The target is the RNA-binding protein KhpA: MDLLTFIVRELVTKPDEVSVKETNKGNTVIFELSVAPEDTGKIIGKNGKRAQAIRSIMKAKYAKSGKRVVVDILG

The starting antibody Fv, with heavy and light chains each numbered sequentially: VH: QVQLVQSGAEVKKPGASVKVSCKASGYTFTGGAMHWVRQAPGQGLEWVGWINPRNGGAFYAQKFRGRVTMTRDTSISTAYMELSRLRSDDTAVYYCARLATTDDQKPRSYWGRGTLVTVSS VL: QAVLTQPPSVSGAPGQRVTISCTGSSSKFNEDFIVHWYQQLPGTAPKLLIYGDDIRASGVPDRFSGSKSGTSASLAITGLQAEDEADYYCQSIDISDRGKVFGGGTQLTVL

Structure prediction before any mutation:
């Protein structure tokens, strides 16, 4: 289970509907995150803070590689 | 090749409902979100909502809640948007779309040609 | 609600560079929000131009580029051509509504 999927499954009410598509384009890694529509608010969080934290964690994972990380929420 | 084929133009009276269809082909229909976006004549793009075709769950922009319903039929790979209690300012082209996807690391979108819905007395 | 603000119009001569801004409200946007750009040629459906702030979509020429700084995203078009005359939209997440939101659109005229 990848890191993004692991984190998101712990935040939502329908973990079996979580999907993550990873795409590499040059020096950029793109994560397309999909959750059940009712869980969207749990991923974004108050004032977007949870989404911001998730992106920060993913950026930290790739920091040594120098890759740019894009996390796209809502498909 | 991916195609999104929408139903034909509609003319409706105020207070009626309209249901627009969007038949998908060339990709796994249940594999990604289907969005609906409208554009009134001479105006910008306005996001209406989206449906997850796998389970039928949908989420609507606040402006449309209570008037819009999005459904799908996976057996014919078709998404639907129904808008009720139509008003003249609902006159617009309604698009179904895969807004942004990264098939094989190639970002792209897929859009239907649009369905003109005209609401007039 | 105007979550994403774009200039209504911009213009440029052939061969020149133009930029189109897309600014979110400072309370809702920071360096981590994602912006896509769409081009809509006259009489056609929109198409994705820039994915994730700065990644060109499939088939998009190098003269189109995207960038983002703080709460503002920018689309740049260099070597402007007549066929670039179109409407351009930024798109992101409306954090308060928890859905997608488009900017108001920018009409590019090539003089």
């Amino acid at each position: 289970m990848d890191l993004l999927t692991f984190i998101v499954r712990e935040l939502v009410t329908k973990p079996d509907e979580v999907s993550v598509k990873e795409t590499n384009k040059g020096n950029t890694v793109i994560f397309e995150l999909s959750v059940a529509p009712e869980d969207t608010g749990k991923i974004i969080g108050k004032n977007g803070k949870r989404a911001q934290a998730i992106r920060s964690i993913m950026k930290a994972k790739y920091a040594k590689s120098g890759k740019r990380v894009v996390v796209d929420i809502l498909g | 090749q991916v195609q999104l084929v929408q139903s034909g133009a509609e003319v409706k009276k105020p207070g009626a409902s309209v249901k627009v269809s969007c038949k998908a082909s060339g990709y796994t229909f249940t594999g990604g979100a289907m969005h609906w976006v409208r554009q009134a004549p001479g105006q910008g793009l306005e996001w209406v909502g989206w449906i997850n075709p796998r389970n039928g769950g949908a989420f609507y922009a606040q402006k449309f809640r209570g008037r819009v319903t999005m459904t799908r039929d996976t057996s014919i790979s078709t998404a639907y948007m129904e808008l009720s209690r139509l008003r003249s300012d609902d006159t617009a082209v309604y698009y179904c779309a895969r807004l942004a996807t990264t098939d094989d690391q190639k970002p792209r979108s897929y859009w239907g040609r649009g369905t003109l819905v005209t609401v007039s007395s | 609600q105007a979550v994403l603000t774009q200039p209504p119009s911009v213009s440029g001569a052939p061969g020149q560079r133009v930029t189109i801004s897309c600014t979110g409200s400072s309370s809702k946007f920071n360096e981590d929000f994602i912006v896509h750009w769409y081009q809509q040629l006259p009489g056609t459906a929109p198409k994705l131009l820039i994915y994730g702030d700065d990644i060109r979509a499939s088939g998009v020429p190098d003269r189109f580029s995207g960038s983002k700084s703080g709460t503002s995203a920018s689309l740049a078009i260099t070597g402007l051509q007549a066929e670039d005359e179109a409407d351009y939209y930024c798109q992101s997440i409306d954090i308060s509504d928890r859905g997608k939101v488009f900017g108001g659109g920018t009409q590019l005229t090539v003089l």

All structures and binding outcomes described here are computed predictions, not measurements.

With light K100G, the predicted affinity for the target falls sharply. In CDR-L3, light K100 hydrogen-bonds to the backbone of target I73 and rests against L74. Glycine can supply neither side-chain contact, and no reliable bound arrangement emerges. The starting design remains the baseline.

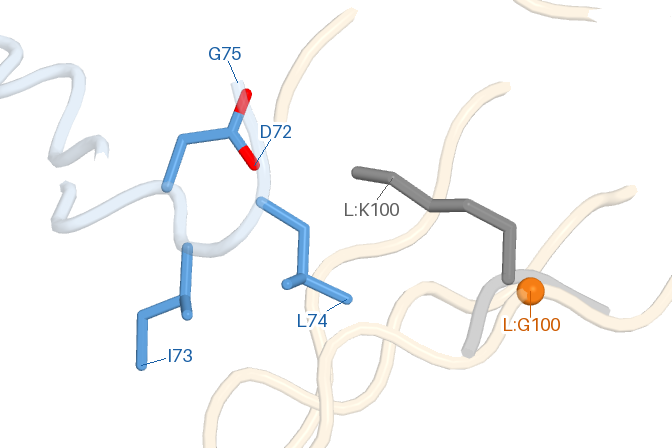
Light K100G, overlaid on the baseline pose near target I73 and L74, with the old side chain gray, the new residue orange and target residues blue. The close-ups each come from a single predicted structure, whose polar contacts are dashed; only those that persist from model to model count as bonds in the text.

The predicted outcome of heavy Q105G is a large loss of binding, so it is discarded. This CDR-H3 glutamine lies against target T23, and without it the complex cannot be modelled confidently. Glycine may both remove packing and loosen the loop.

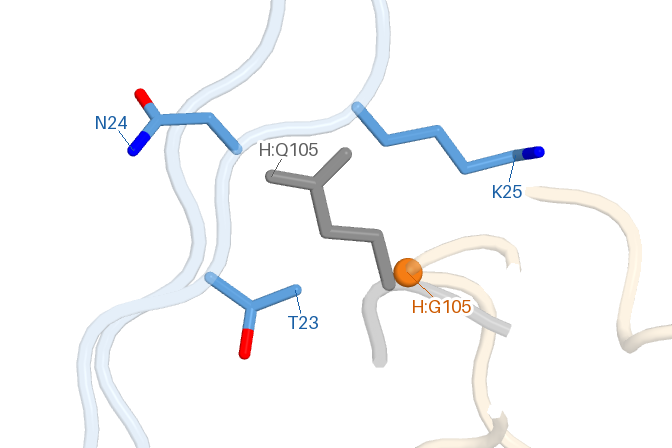
Heavy Q105G, overlaid on the baseline pose beside target T23, N24 and K25.

For heavy T102V, the direction of predicted binding is steeply upward. Valine keeps this CDR-H3 position's backbone hydrogen bonds to target K21 and E32. It gives up threonine's side-chain bonds to target T23 and E32, but still packs against both and adds I30, while light I55 loses target T28. Swapping a hydroxyl for a methyl barely changes shape, which suggests that this strand surface prefers a nonpolar partner. The variant becomes the baseline.

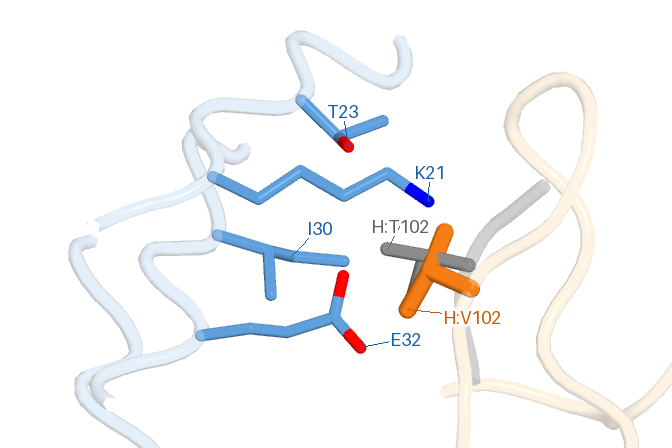
Heavy T102V among target K21, T23, I30 and E32.

The binder is changed by heavy D103W. What follows is severe impairment of predicted binding, and the baseline stands. The aspartate only grazes target K21, yet tryptophan leaves the pose uncertain. So faint a contact hardly explains the loss; the bulky ring may disturb CDR-H3.

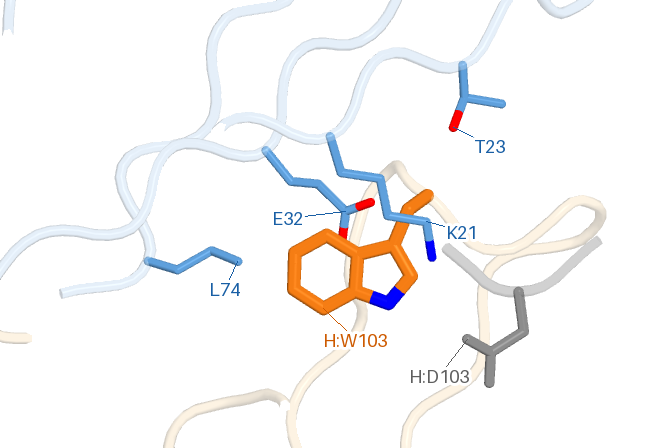
Heavy D103W, superimposed on the baseline pose near target K21, T23, E32 and L74.

Heavy H35Q is unfavorable for predicted binding and is dropped. This CDR-H1 position exchanges a marginal contact with target L74 for one with G75. Heavy F59 and T101 gain contacts, but light K100 loses its hydrogen bond to target I73, so the cost may be indirect.

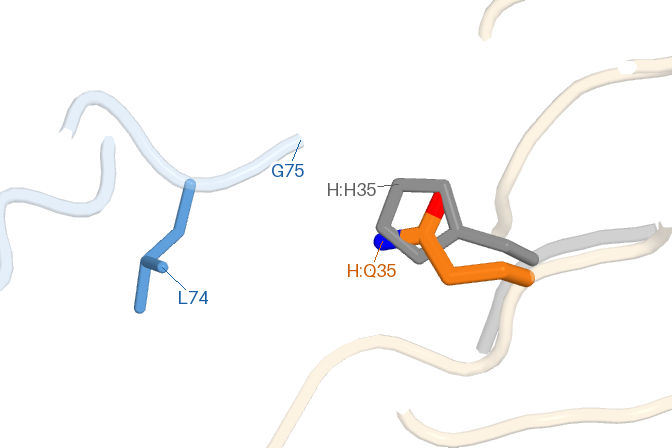
Heavy H35Q beside target L74 and G75.

With light R98A, predicted affinity rises. The CDR-L3 arginine lies against target G41 and I44, whereas alanine meets T40 in the same helical region. A small side chain may settle there more easily than a long, charged one. The mutation joins heavy T102V in the baseline.

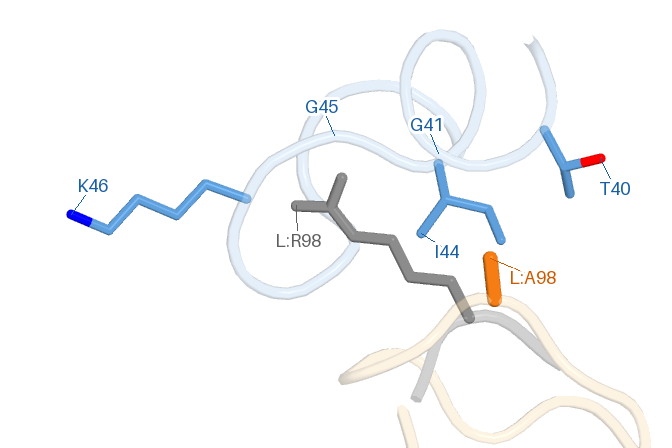
Light R98A near target T40, G41 and I44.

The expected outcome of heavy V102T with heavy Q105G is a large loss of binding. The pair removes the valine that packs against target T23, I30 and E32, and the glutamine that now engages T23, N24 and K25. No dependable pose remains. Earlier single variants disfavor both replacements, so both probably contribute, and neither is kept.

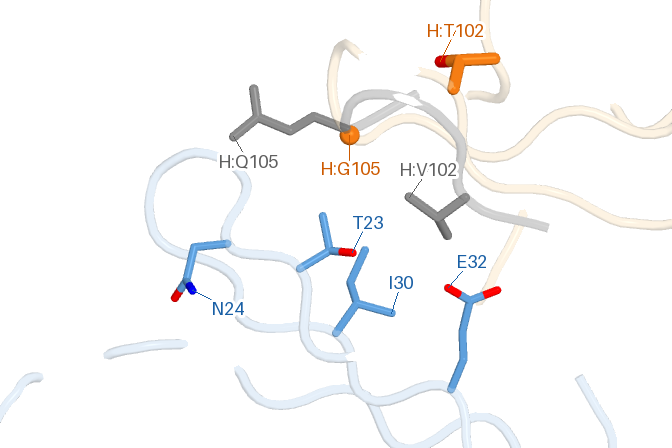
Heavy V102T and Q105G, overlaid on the baseline pose with target T23, N24, I30 and E32.

For light I34R with light A98F, predicted binding moves steeply downward. Light R34 still touches target V70 but brings a positive charge near R55, and light D32 loses its salt bridge to target K59. Light F98 returns bulk to target G41 and I44. Repulsion and crowding are both plausible, but this variant cannot separate them. The baseline is retained.

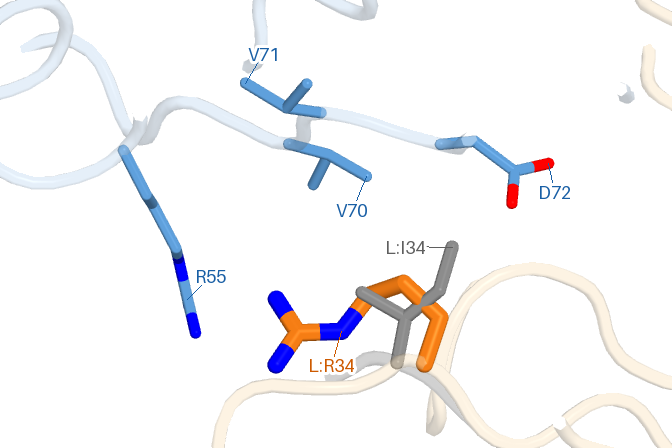
Light I34R beside target R55, V70 and D72.

The binder is changed by heavy A58I, with essentially no net effect on predicted binding. Either side chain merely brushes target P37 from CDR-H2, so the added hydrophobic surface apparently finds little to cover. Alanine stays.

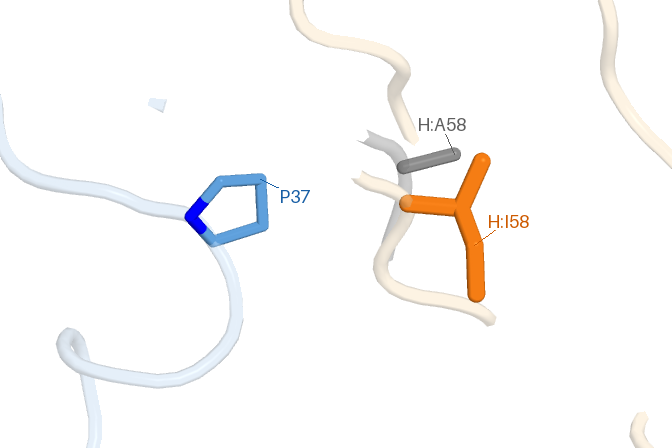
Heavy A58I next to target P37.

Heavy V102H is strongly unfavorable for predicted binding. Histidine still packs against target T23, I30 and E32, but bonds to E32 through its side chain instead of its backbone. Heavy Q105 also loses its hydrogen bond to target N24, among other shifts. A larger, polar ring may displace the loop from the target strands. Valine is retained.

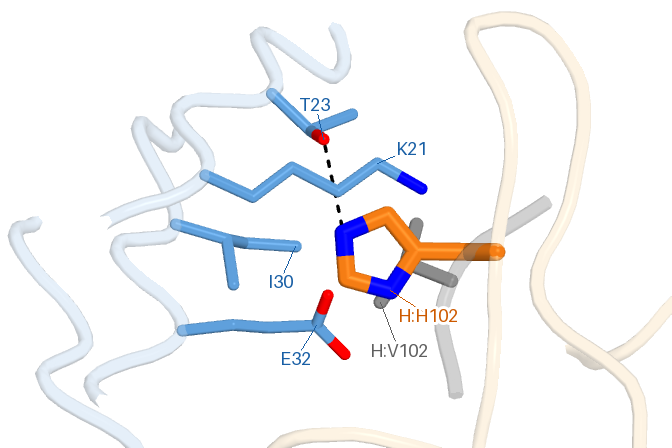
Heavy V102H among target K21, T23, I30 and E32.

With heavy N52D and light F33E, predicted affinity rises. In CDR-L1, light F33 packs against target I44, G48, A51 and R55; glutamate trades this for a salt bridge to R55. In CDR-H2, heavy D52 gains packing against target P37, although it sits near the like-charged E17. Light N30 also gains a hydrogen bond to target N47, while light D32 loses one to target R55. The salt bridge is a plausible source of the gain, but neither mutation is tested alone. Both enter the baseline.

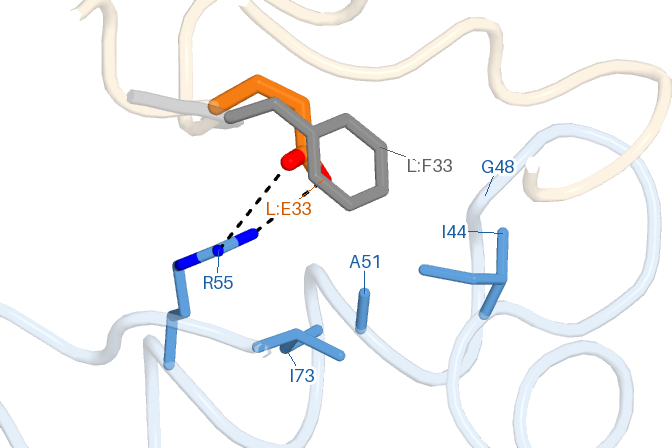
Light F33E with target I44, G48, A51 and R55.

The predicted outcome of light N30G is no appreciable change in binding. Glycine gives up that hydrogen bond to the backbone of target N47, along with packing against Q52, which suggests that these CDR-L1 contacts contribute little overall. The baseline keeps asparagine.

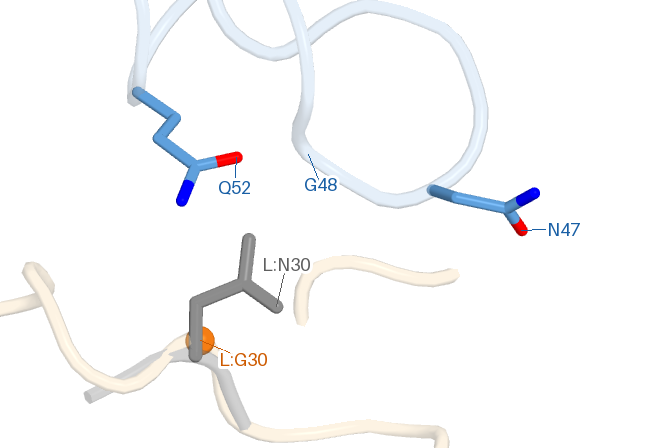
Light N30G near target N47, G48 and Q52.

For heavy V102Y with heavy D103W, the direction of predicted binding is downward. Tyrosine preserves valine's backbone bonds and packing partners, while tryptophan finds no lasting contact. Nearby, heavy Q105 loses its hold on target T23, N24 and K25. Two adjacent aromatic rings may distort CDR-H3, and the pair is set aside.

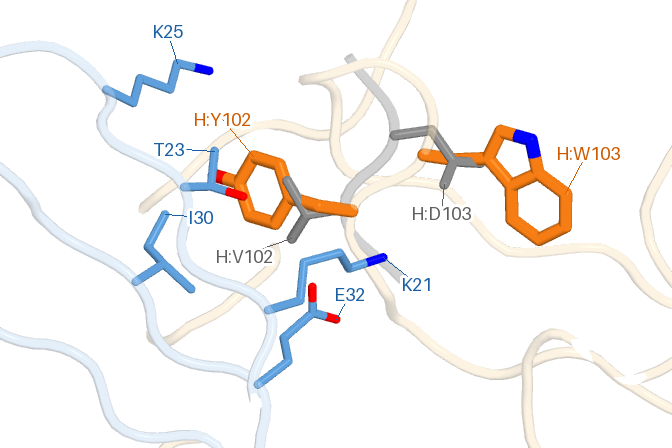
Heavy V102Y and D103W with target K21, T23, K25, I30 and E32.

The binder is changed by light Y51N, and predicted binding is severely impaired. Although a framework residue, light Y51 packs against target I30 and D72 and hydrogen-bonds to D72. Asparagine is probably too short to do the same, and the variant cannot be placed reliably on the target. Tyrosine stays.

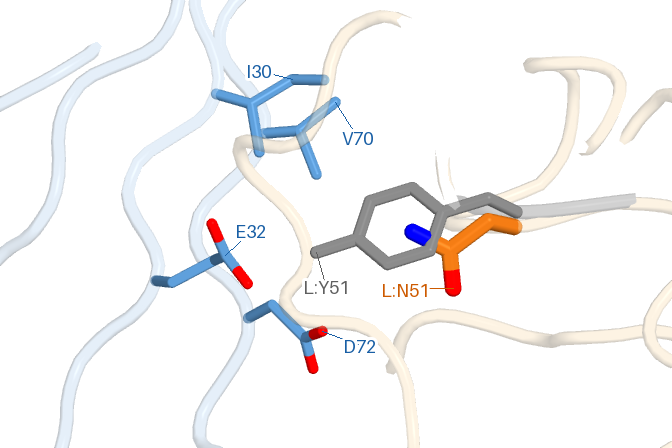
Light Y51N, superimposed on the baseline pose near target I30, E32, V70 and D72.

Light I55P is strongly unfavorable for modelled binding and is rejected. The CDR-L2 isoleucine touches target K25 and I30, whereas proline reaches only K25. Other losses include the salt bridge from neighboring light D54 to target R68, suggesting that proline's constrained backbone reshapes the loop.

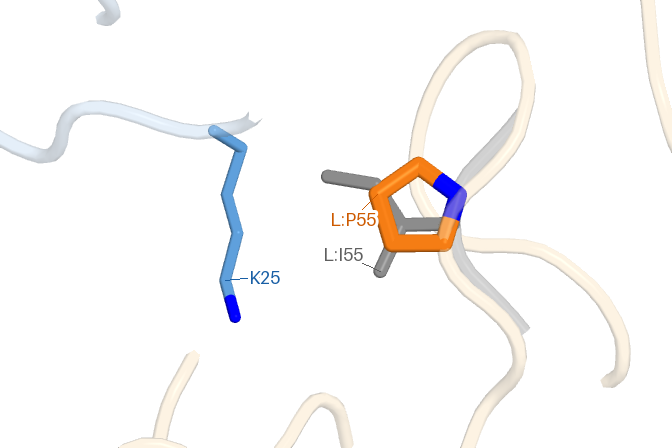
Light I55P beside target K25, with the baseline binder overlaid on the new pose.

With light I34E and light I95G, predicted affinity falls. Glutamate forms salt bridges to target R55 and R68 and keeps V70, but stops packing against D72. Glycine replaces packing against target I44, N47 and G48 with backbone hydrogen bonds to the latter two. The new polar contacts may not repay the lost hydrophobic burial, though each mutation's share is unknown. Neither is carried forward.

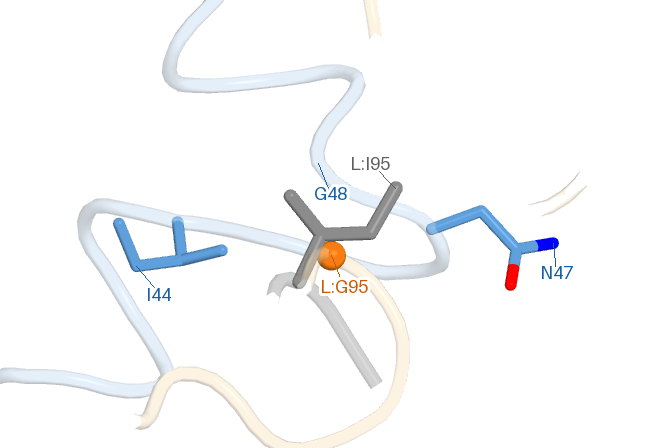
Light I95G with target I44, N47 and G48.

The computed outcome of heavy R54N with light I34L is little or no change in binding. Leucine covers target V70 and D72 as isoleucine does, while asparagine gives up the arginine's contacts with target E17. Those contacts seem dispensable, unless the two mutations offset each other. The baseline stands.

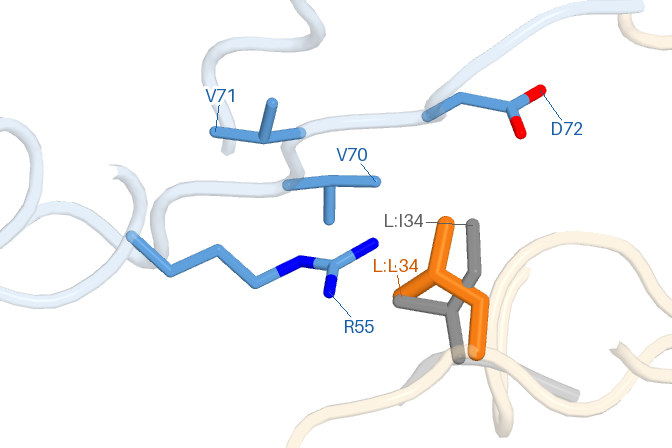
Light I34L beside target R55, V70 and D72.

For heavy A58G, predicted binding stays about level. Glycine skims target P37 just as alanine and isoleucine do, consistent with a tolerant position at the rim of the interface. The mutation is not adopted.

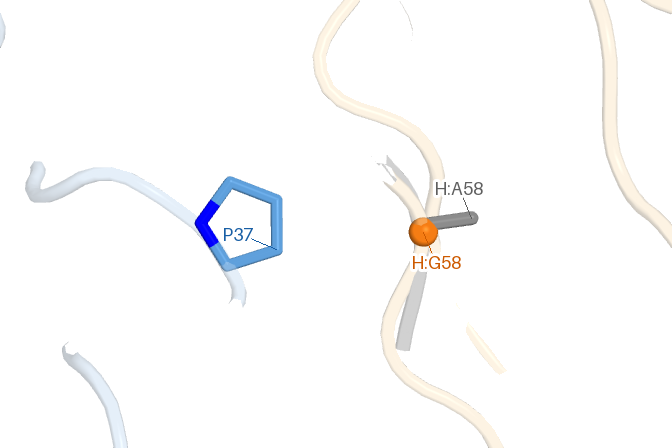
Heavy A58G next to target P37.

The best design overall carries heavy N52D and T102V with light F33E and R98A. It is predicted to bind far better than the starting design, and its interface is modelled with confidence.

Its sequence is: VH: QVQLVQSGAEVKKPGASVKVSCKASGYTFTGGAMHWVRQAPGQGLEWVGWIDPRNGGAFYAQKFRGRVTMTRDTSISTAYMELSRLRSDDTAVYYCARLATVDDQKPRSYWGRGTLVTVSS VL: QAVLTQPPSVSGAPGQRVTISCTGSSSKFNEDEIVHWYQQLPGTAPKLLIYGDDIRASGVPDRFSGSKSGTSASLAITGLQAEDEADYYCQSIDISDAGKVFGGGTQLTVL

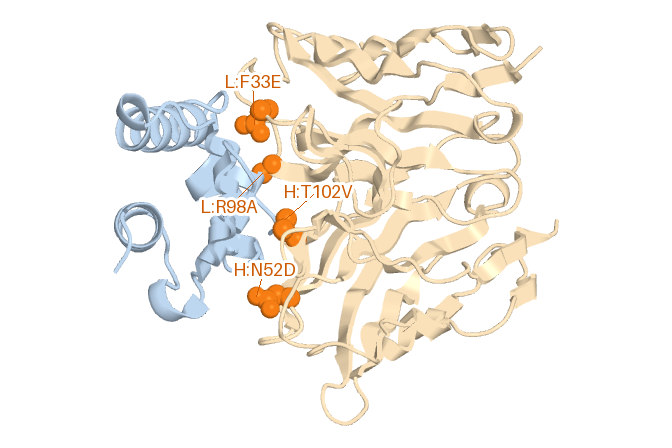
The whole final complex, with the target pale blue, the binder pale orange and the side chains that differ from the start as orange spheres.

Along the target's strands, the predictions favor nonpolar packing supported by hydrogen bonds. They prefer a compact valine at heavy 102 against target T23, I30 and E32, and glutamine at heavy 105 beside target T23 to K25. Light Y51 and I55 cover target I30, an aliphatic residue at light 34 suits target V70, and light K100 reaches the backbone of target I73.

On the helical side, they favor a small alanine at light 98 near target T40 and I44. Acidic light-chain residues 32, 33 and 54 complement target K59, R55 and R68, respectively, although the gain with light E33 is seen only alongside heavy D52. Heavy 58 and light 30 tolerate the substitutions tried.

The predictions argue against glycine at heavy 105 or light 100, asparagine at light 51, proline at light 55, glutamine at heavy 35, polar residues at heavy 102 and tryptophan at heavy 103. On the weaker evidence of paired mutations, they also discourage either charge at light 34, glycine at light 95 and an aromatic ring at light 98.